# Side-chain replacements in a minibinder against a universal stress protein

The binder covers an exposed β-strand edge near the target's C-terminus, together with the helices and loops on either side. The target is a universal stress protein from Enterobacter sp. SLBN-59, possibly a single domain of it. All structures and binding effects described here are calculated, and none has been measured.

Target: MTKKILIPVDINNELLVKKLIKFVAYEEMNEDVEFHFVTVVPYFSQYDELSGSWSKQSKRYKHNKAEKKLREIVEIFSLPEDKCNYHIKEGKPKDEILACIKSLNVDLAMIPSSFPDISTYFFGSTALAVVRHAKCTVFVVR

Starting binder, 77 residues: MKVKPGGISAKVLKRLIKRFPSLFAFLSEEEIEELIKEAEKYDGTEEPEPVVLFVDEEGNFFAVSKSEAELLLEKEE

Predicted complex (target, then binder):
């Protein structure tokens, strides 16, 4: 049975996921795995949503930019493309990560955790929320 | 390198190793035996799955219950 592993990625602090390199490599080499990389971008403001077609183009552009950056960061793992799944979510990181764990039936969440990092301010509470509320095994790497 | 269980039994730990063998692959056989032996202290008092695995900045490995993991994360915040 293919193991589903979720890895949340802060595209504004790409160095955090480097802590996972050896663990991801061990999983890929020794297991039948499916990796799910998730990044969470902020909500567009209500004002941005109401400004019409420019707002829609800006939202699509921001989504595509986030996906491109996510794919670039994930290259550090040197994984086969058919084992990588990319998810761009809008909202609060902890809420969207927990929703993905549930909706994808994730078996293992790998959380890189280093929490005084200005660019990962919202990740300070994300590891704790995932540990508290996830219905799967959680692996935290400092 | 330190290996420690907290709040999980040897049965739970063995099931975890069987389910996620690659996460334990960097531990020596002696380290795995030590982790299992220490987990026997929690036989009959373990918390339900799922569990939390930690590696700290020094490379120490922990396999702990959710409540133990919350304490560890709150201390370091």
């Amino acid at each position: 049975m293919t193991k589903k592993i979720l890895i949340p990625v802060d595209i504004n602090n790409e160095l955090l996921v480097k802590k996972l390199i050896k663990f991801v490599a061990y999983e890929e080499m020794n297991e039948d795995v499916e990796f799910h990389f998730v990044t969470v971008v902020p909500y567009f403001s209500q004002y941005d949503e109401l400004s019409g077609s420019w707002s829609k183009q800006s939202k699509r552009y921001k989504h595509n930019k986030a996906e491109k950056k996510l794919r670039e960061i994930v290259e550090i793992f040197s994984l086969p493309e058919d084992k990588c799944n990319y998810h761009i979510k809008e909202g609060k990181p902890k809420d969207e990560i927990l929703a993905c764990i549930k909706s994808l039936n994730v078996d293992l969440a790998m959380i890189p955790s280093s929490f005084p990092d200005i660019s990962t301010y919202f990740f300070g509470s994300t590891a704790l929320a995932v540990v508290r509320h996830a219905k799967c095994t959680v692996f935290v790497v400092r | 390198m330190k290996v420690k269980p907290g709040g999980i039994s040897a049965k739970v730990l063995k099931r975890l190793i069987k389910r996620f063998p690659s996460l334990f692959a960097f531990l020596s056989e002696e380290e795995i035996e030590e982790l299992i032996k220490e987990a026997e202290k929690y036989d009959g008092t373990e918390e339900p799955e799922p569990v939390v695995l930690f590696v700290d900045e020094e490379g120490n490995f922990f396999a702990v219950s959710k409540s133990e993991a919350e304490l560890l994360l709150e201390k370091e915040e």

The binder's second strand pairs with target Val138, Val140 and Arg142. Its Phe20 and Leu23 cover a hydrophobic patch around target Leu108, while its fourth helix lies against target Leu128, Val131 and Arg132. Each mutant is compared with the parent sequence, the best design up to that point. Residues belong to the binder unless labelled as the target's.

## Leu53Ile and Phe54Ile

Leu53 pairs with the target strand and touches target Phe139, while Phe54 rests on target Val140. The predicted gain is large, and this mutant becomes the parent sequence. Ile53 keeps the same contacts, Ile54 only grazes target Val140 and Arg142, and Leu73 now reaches target Arg142. The contacts explain little, but β-branched side chains may stabilize the pairing strand.

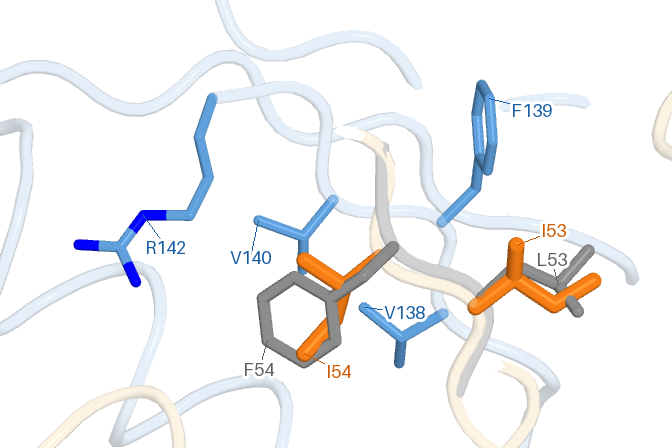
Leu53Ile and Phe54Ile beside target Val138, Phe139, Val140 and Arg142, with old side chains gray, new ones orange and target residues blue. Throughout, dashed lines are the polar contacts of just the one model drawn; the text counts only contacts that most of the models share.

## Val51Thr, Glu57Lys and Glu77Ser

Val51 hydrogen-bonds to the backbone of target Val138, Glu57 touches target Arg142, and Glu77 has no lasting partner. Predicted affinity is essentially unchanged, so the parent sequence stays. Thr51 retains the bond, and Lys57 touches target Phe115 as well as Arg142. These peripheral positions seem tolerant.

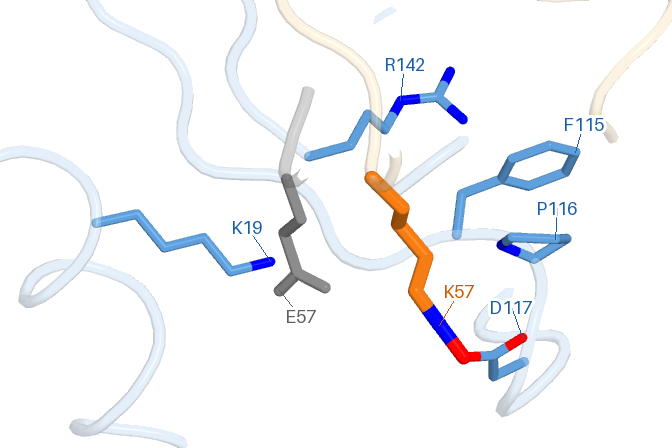
Glu57Lys near target Phe115 and Arg142.

## Glu74Tyr and Glu76Asp

Glu74 touches target Leu128 and forms a salt bridge with target Arg132. Glu76 touches target Phe115 and bridges to target Arg142. The mutant underperforms in silico. Tyr74 finds no consistent partner, and the shorter Asp76 keeps its bridge but leaves target Phe115, so reduced coverage may be responsible.

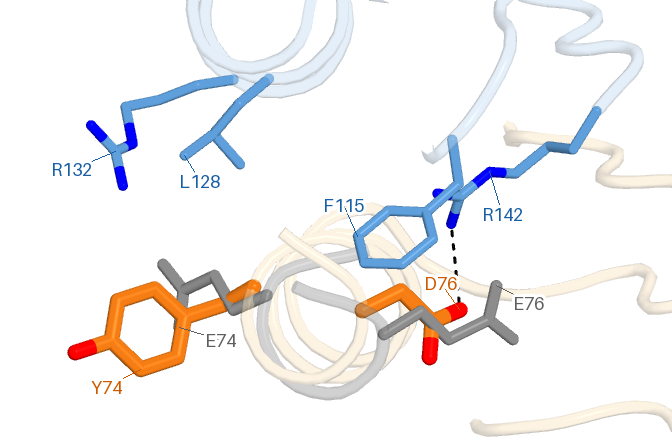
Glu74Tyr and Glu76Asp with target Phe115, Leu128, Arg132 and Arg142.

## Phe20Tyr, Pro50Ala and Leu73Glu

Phe20 sits among target Lys3, Asp107, Leu108 and Thr137. Pro50 touches target Lys135 and Cys136, and Leu73 touches target Leu128, Val131 and Arg142. Predicted affinity falls sharply. The mutant cannot be placed reliably on the target. Burying a carboxylate at position 73 is one plausible cost.

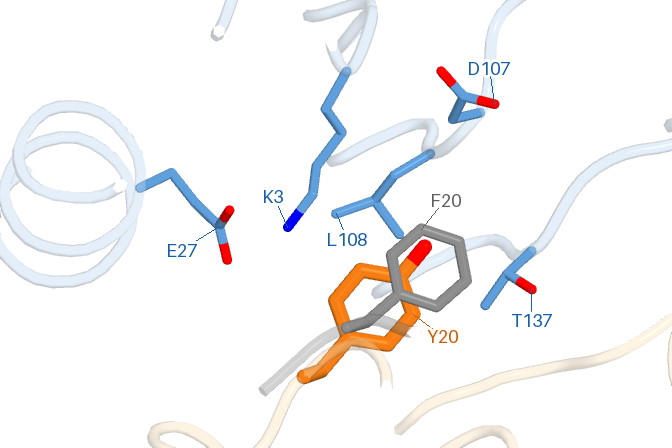
Phe20Tyr among target Lys3, Asp107, Leu108 and Thr137.

## Phe26Trp and Asp56Ser

Phe26 lies against target Lys22, Phe23 and Tyr26, whereas Asp56 just brushes target Arg142. The pair is far inferior by the score. No dependable binding arrangement emerges. The larger indole may fit poorly, or Asp56 may support the binder's own fold.

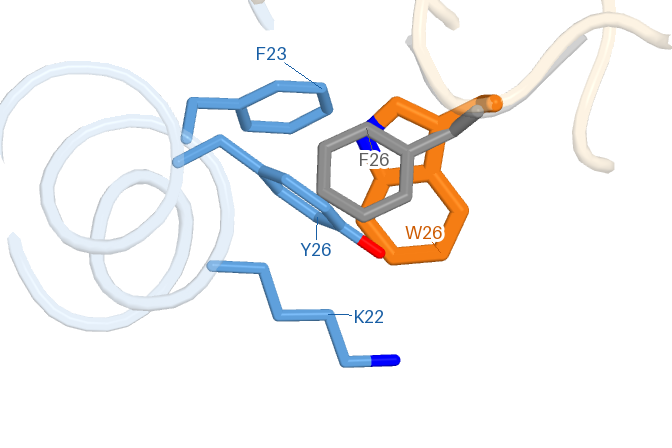
Phe26Trp beside target Lys22, Phe23 and Tyr26.

## Ile54Ser, Val55Ala and Glu76Pro

Ile54 grazes target Val140 and Arg142. Val55 touches target Phe139 and bonds to the backbone of target Val140 and Arg142, and Glu76 bridges to that arginine. A large predicted loss follows. Ser54 adds hydrogen bonds, but Ala55 loses the bond to target Val140 and Pro76 forfeits the salt bridge. Removing β-branched side chains probably loosens the strand.

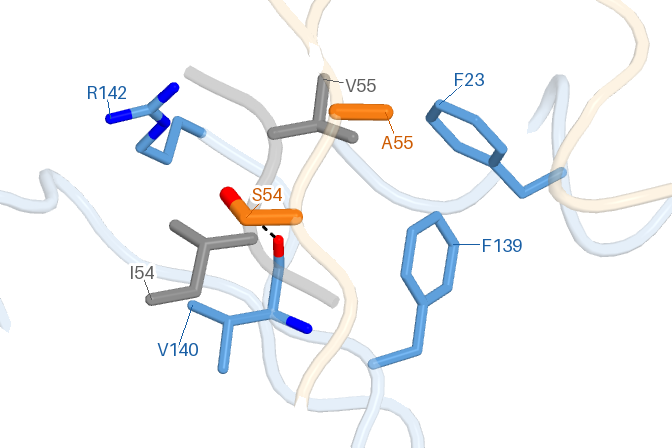
Ile54Ser and Val55Ala with target Phe139, Val140 and Arg142.

## Val51Pro, Leu72Lys and Glu77Gln

Val51 bonds to the backbone of target Val138, Leu72 skims target Arg142, and Glu77 is free of the target. This mutant outperforms in silico and becomes the parent sequence. Pro51 gives up the bond and Lys72 makes no lasting contact, but Gln77 reaches target Gly124 and Glu57 bonds to the backbone of target Phe115. Closer contact with these target loops may explain the predicted gain, though no replacement can be credited alone.

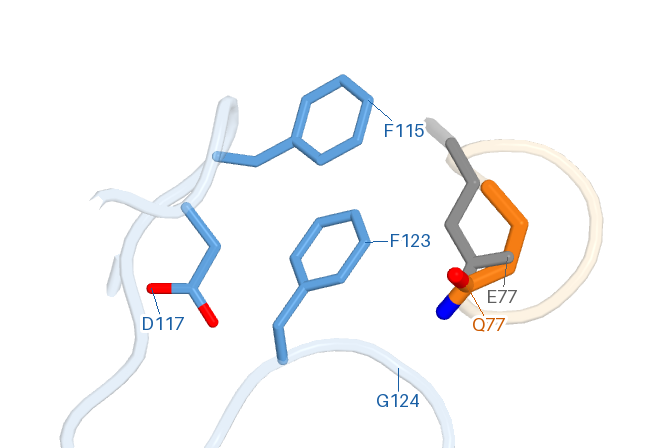
Glu77Gln near target Phe115, Phe123 and Gly124.

## Pro21Trp, Ile54Val and Glu76Lys

Pro21 touches target Tyr26 and Glu31, Ile54 grazes target Val140, and Glu76 bridges to target Arg142. The mutant is expected to be a much weaker binder. Trp21 meets target Asn30 and Glu31, and Val54 changes little. Lys76 touches target Phe115 but loses the bridge, while the loop contacts of Glu57 and Gln77 disappear, which may contribute.

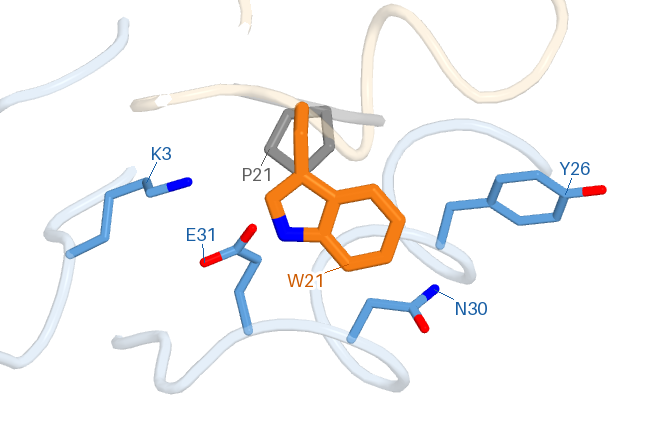
Pro21Trp beside target Tyr26, Asn30 and Glu31.

## Ile53Phe, Val55Trp and Lys66Pro

Ile53 and Val55 both touch target Phe139. Lys66 lies along target Val131 and Arg132 and bonds to the backbone of target Ala134. Predicted affinity falls steeply. Phe53 extends to target Thr137 and Trp55 to target Phe23, but Pro66 loses the bond and nearly all contact. Proline may distort the helix, and the rings may crowd the strand.

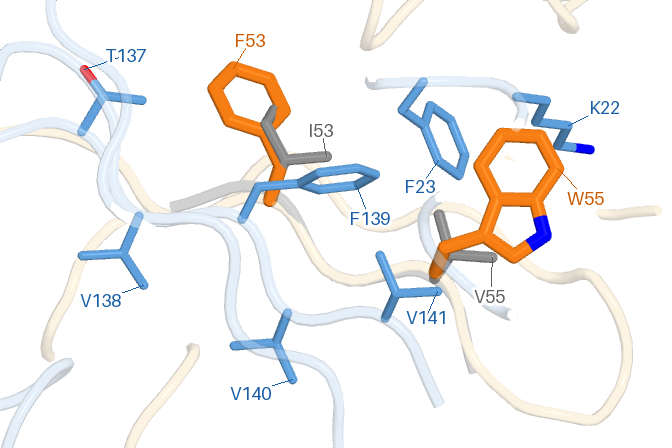
Ile53Phe and Val55Trp with target Phe23, Thr137 and Phe139.

## Phe61Ile and Glu70Asp

Phe61, in the third strand, has no regular contact with the target. Glu70 touches target Leu128 and bridges to target Arg132. The result is a large predicted loss. Asp70 keeps the bridge but leaves target Leu128, and Lys66 slips off target Val131 and Arg132. Ile61 remains away from the target, so it may act through the binder's fold.

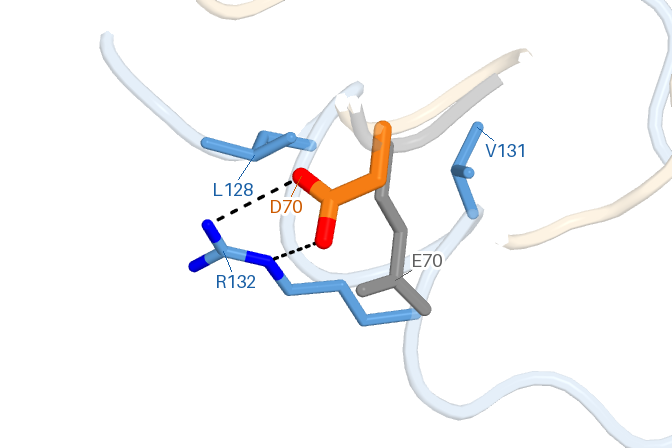
Glu70Asp beside target Leu128, Val131 and Arg132.

## Ile53Val, Glu70Asp and Glu74Lys

Ile53 touches target Phe139, and both glutamates bridge to target Arg132. In silico the mutant is level with the parent sequence, which is retained. Val53 preserves the strand contacts and Asp70 its bridge, while Lys74 brings a like charge near target Arg132. The Glu74 bridge thus appears dispensable here. Tolerance of Asp70 also points toward Phe61Ile in the preceding mutant, without proving it.

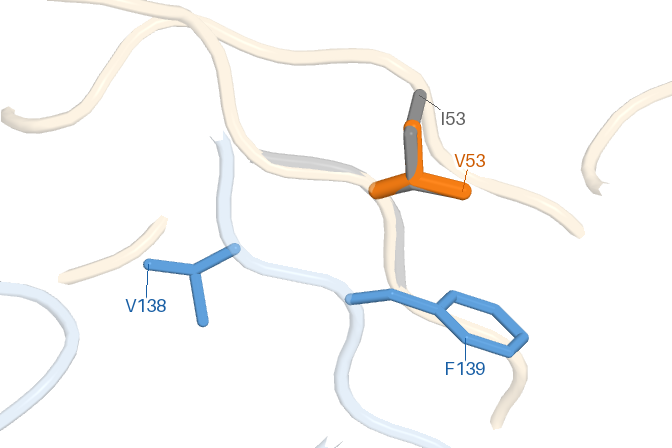
Ile53Val beside target Val138 and Phe139.

## Leu23Gly, Glu76Ser and Gln77Glu

Leu23 covers target Leu108 and Phe139, Glu76 bridges to target Arg142, and Gln77 touches target Gly124. The mutant underperforms badly in silico. Gly23 hardly reaches the patch, Ser76 offers only a hydrogen bond to target Arg142, and Glu77 makes glancing contacts. Glycine probably leaves a cavity and weakens its helix.

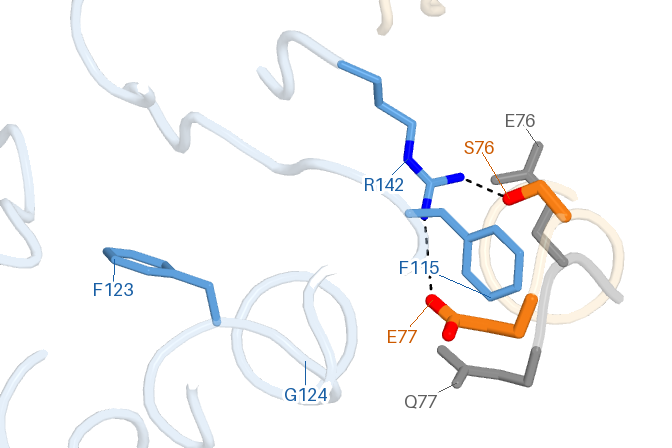
Glu76Ser and Gln77Glu with target Phe115, Gly124 and Arg142.

## Arg19Asn and Pro50Gln

Arg19 bridges to target Asp107 and bonds through its backbone to target Lys3. Pro50 touches target Lys135 and Cys136. Predicted affinity falls. Gln50 keeps those neighbours and Asn19 keeps the backbone bond, so the missing salt bridge or a more flexible loop may be the cause.

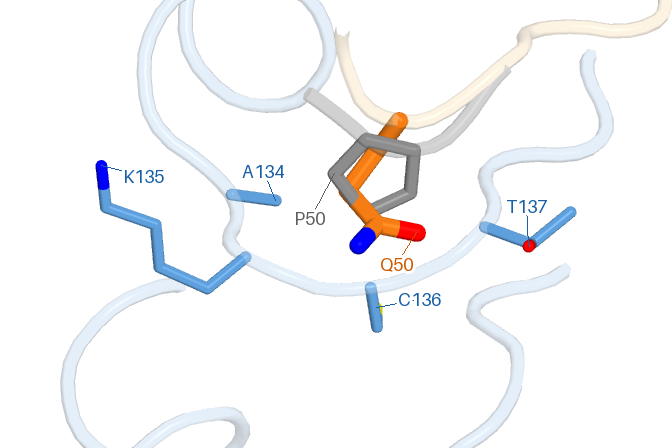
Pro50Gln beside target Lys135 and Cys136.

## Lys66Gln and Ala69Phe

Lys66 touches target Val131 and Arg132 and bonds to the backbone of target Ala134, while Ala69 grazes target Val131. This mutant is markedly inferior by the score. Gln66 bonds to the backbone of target Val131 and Ala134, and Phe69 meets target Leu128 and Val131. However, Glu70 leaves target Leu128 and Val52 leaves target Val138, suggesting that the ring wedges the surfaces apart.

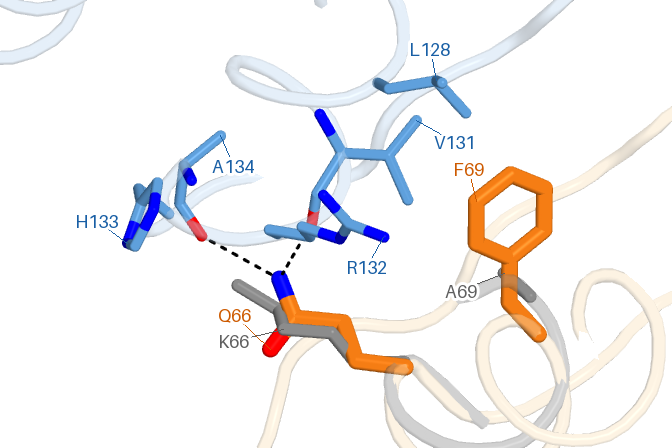
Lys66Gln and Ala69Phe with target Leu128, Val131, Arg132 and Ala134.

## Phe26His, Ile53Arg and Val55Ile

Phe26 touches target Lys22 and Phe23, while Ile53 and Val55 flank target Phe139. The predicted loss is severe. The position of this mutant on the target is unresolved. Arginine brings charge into a hydrophobic site, a likely penalty, and histidine is more polar than the ring it replaces.

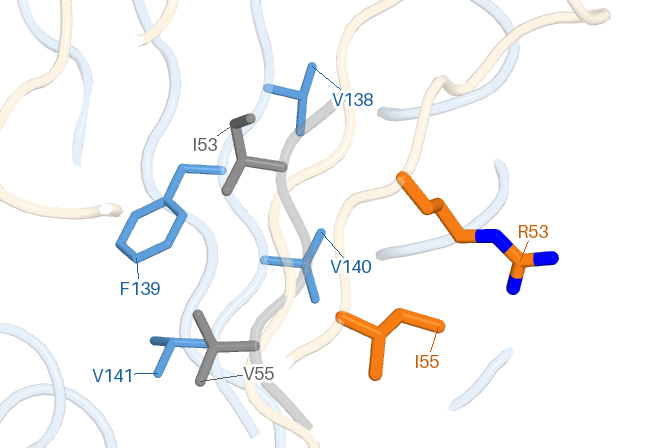
Ile53Arg and Val55Ile, laid onto the parent sequence's pose, beside target Val138, Phe139 and Val140.

## Leu16Glu, Pro50Val and Glu74Asp

Leu16 brushes target Thr137, Pro50 touches target Lys135 and Cys136, and Glu74 touches target Leu128 and bridges to target Arg132. A weaker binder is expected. Glu16 hydrogen-bonds to target Thr137, Val50 shifts toward that threonine, and Asp74 loses its bridge. Arg19 also loses its bridge to target Asp107, perhaps because the new acid nearby competes for it.

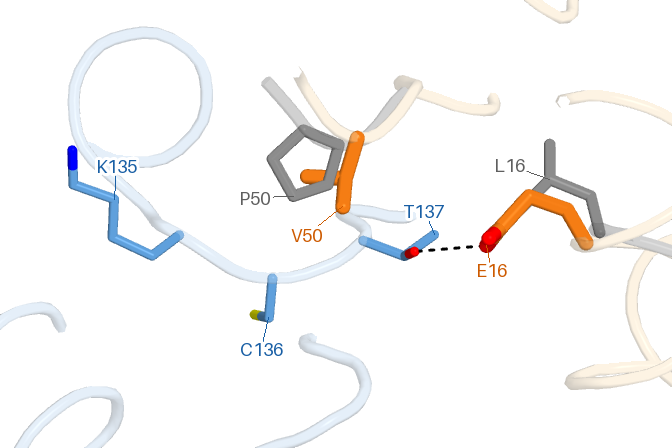
Leu16Glu and Pro50Val with target Lys135, Cys136 and Thr137.

## Phe20Tyr and Pro50Leu

Phe20 nestles among target Lys3, Asp107, Leu108 and Thr137, and Pro50 touches target Lys135 and Cys136. Predicted affinity falls a long way. Tyr20 bonds to the backbone of target Asp107 and Leu50 keeps its neighbours, but Pro21 leaves target Tyr26 and Glu31. The hydroxyl may displace this segment, although Tyr20 is never tested with Pro50 intact.

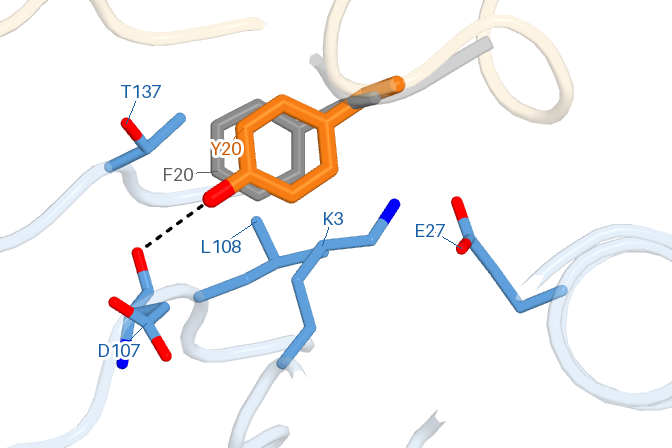
Phe20Tyr with target Lys3, Glu27, Asp107, Leu108 and Thr137.

## Leu23Met, Ile54Val and Glu74Pro

Leu23 covers target Leu108 and Phe139, Ile54 grazes target Val140, and Glu74 bridges to target Arg132. The mutant strongly underperforms in silico. Met23 leaves target Leu108, Val54 reaches target Ile118, Val140 and Arg142, and Pro74 touches target Phe122 but loses the bridge. A poorly filled patch and a disrupted helix may outweigh the added contacts.

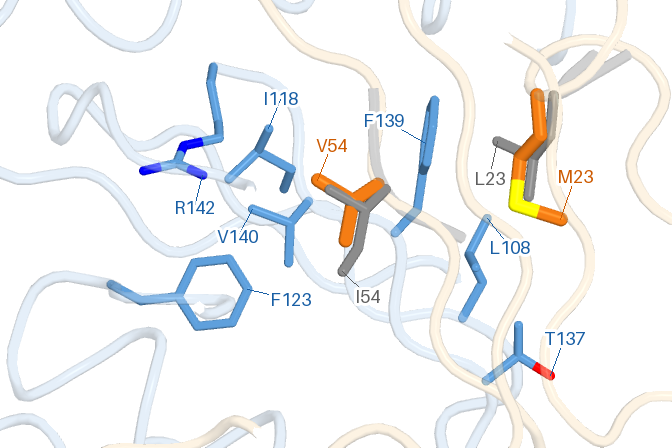
Leu23Met and Ile54Val with target Leu108, Ile118, Phe139 and Val140.

## Ile53Trp and Glu74Ala

Ile53 pairs with the target strand beside target Phe139, and Glu74 touches target Leu128 and Arg132. The mutant is expected to bind far more weakly. No trustworthy complex is obtained. Since position 74 can accept lysine, the bulk of Trp53 is the likelier cause.

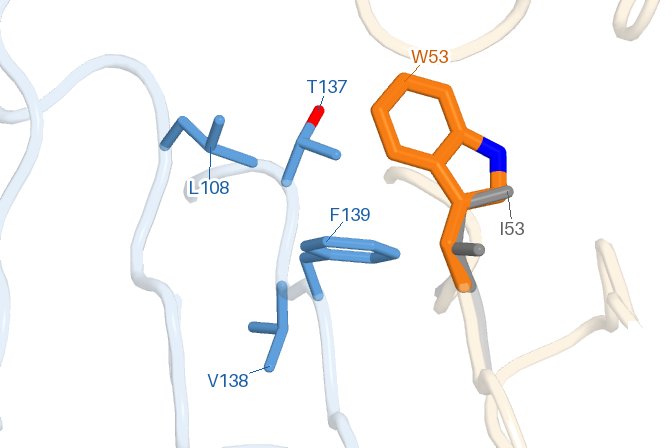
Ile53Trp with target Leu108, Thr137, Val138 and Phe139.

## The resulting design

The best design carries Val51Pro, Leu53Ile, Phe54Ile, Leu72Lys and Glu77Gln. It is far superior to the start by the score, and its interface is modelled with confidence.

Final binder: MKVKPGGISAKVLKRLIKRFPSLFAFLSEEEIEELIKEAEKYDGTEEPEPPVIIVDEEGNFFAVSKSEAELKLEKEQ

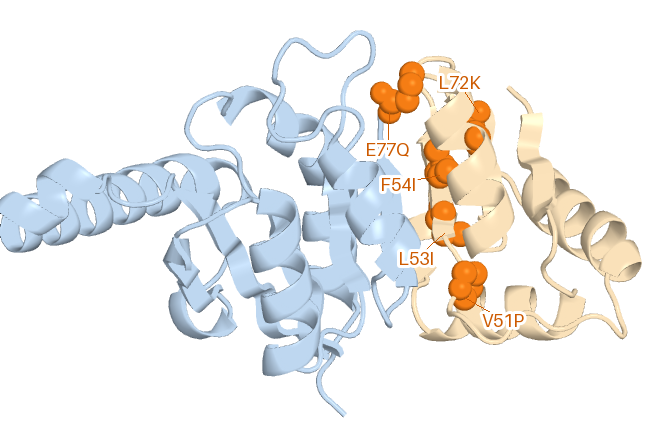
The final complex, with the target pale blue, the binder pale orange and side chains that differ from the start as orange spheres.

## What the predictions favor

Because every mutant combines replacements, preferences at single positions are inferences. The predictions favor a compact, β-branched strand along target Val138 to Arg142, with isoleucine or valine at 53, isoleucine at 54 and valine at 55.

On one side, they favor hydrophobic Phe20 and Leu23 over target Leu108, Phe26 against target Phe23, and Arg19 paired with target Asp107. On the other, they favor Lys66 at the backbone of target Ala134, a small residue at 69 and Leu73 against target Leu128 and Val131. Acids at 70 and 76 suit target Arg132 and Arg142. Pro50 and Phe61 are best retained, whereas positions 51, 57 and 77 allow more variety.

Large predicted losses accompany bulky rings in the pairing strand, charge at hydrophobic sites, proline in the fourth helix and removal of the Leu23 side chain. These are the changes to avoid, even when they arrive with new contacts.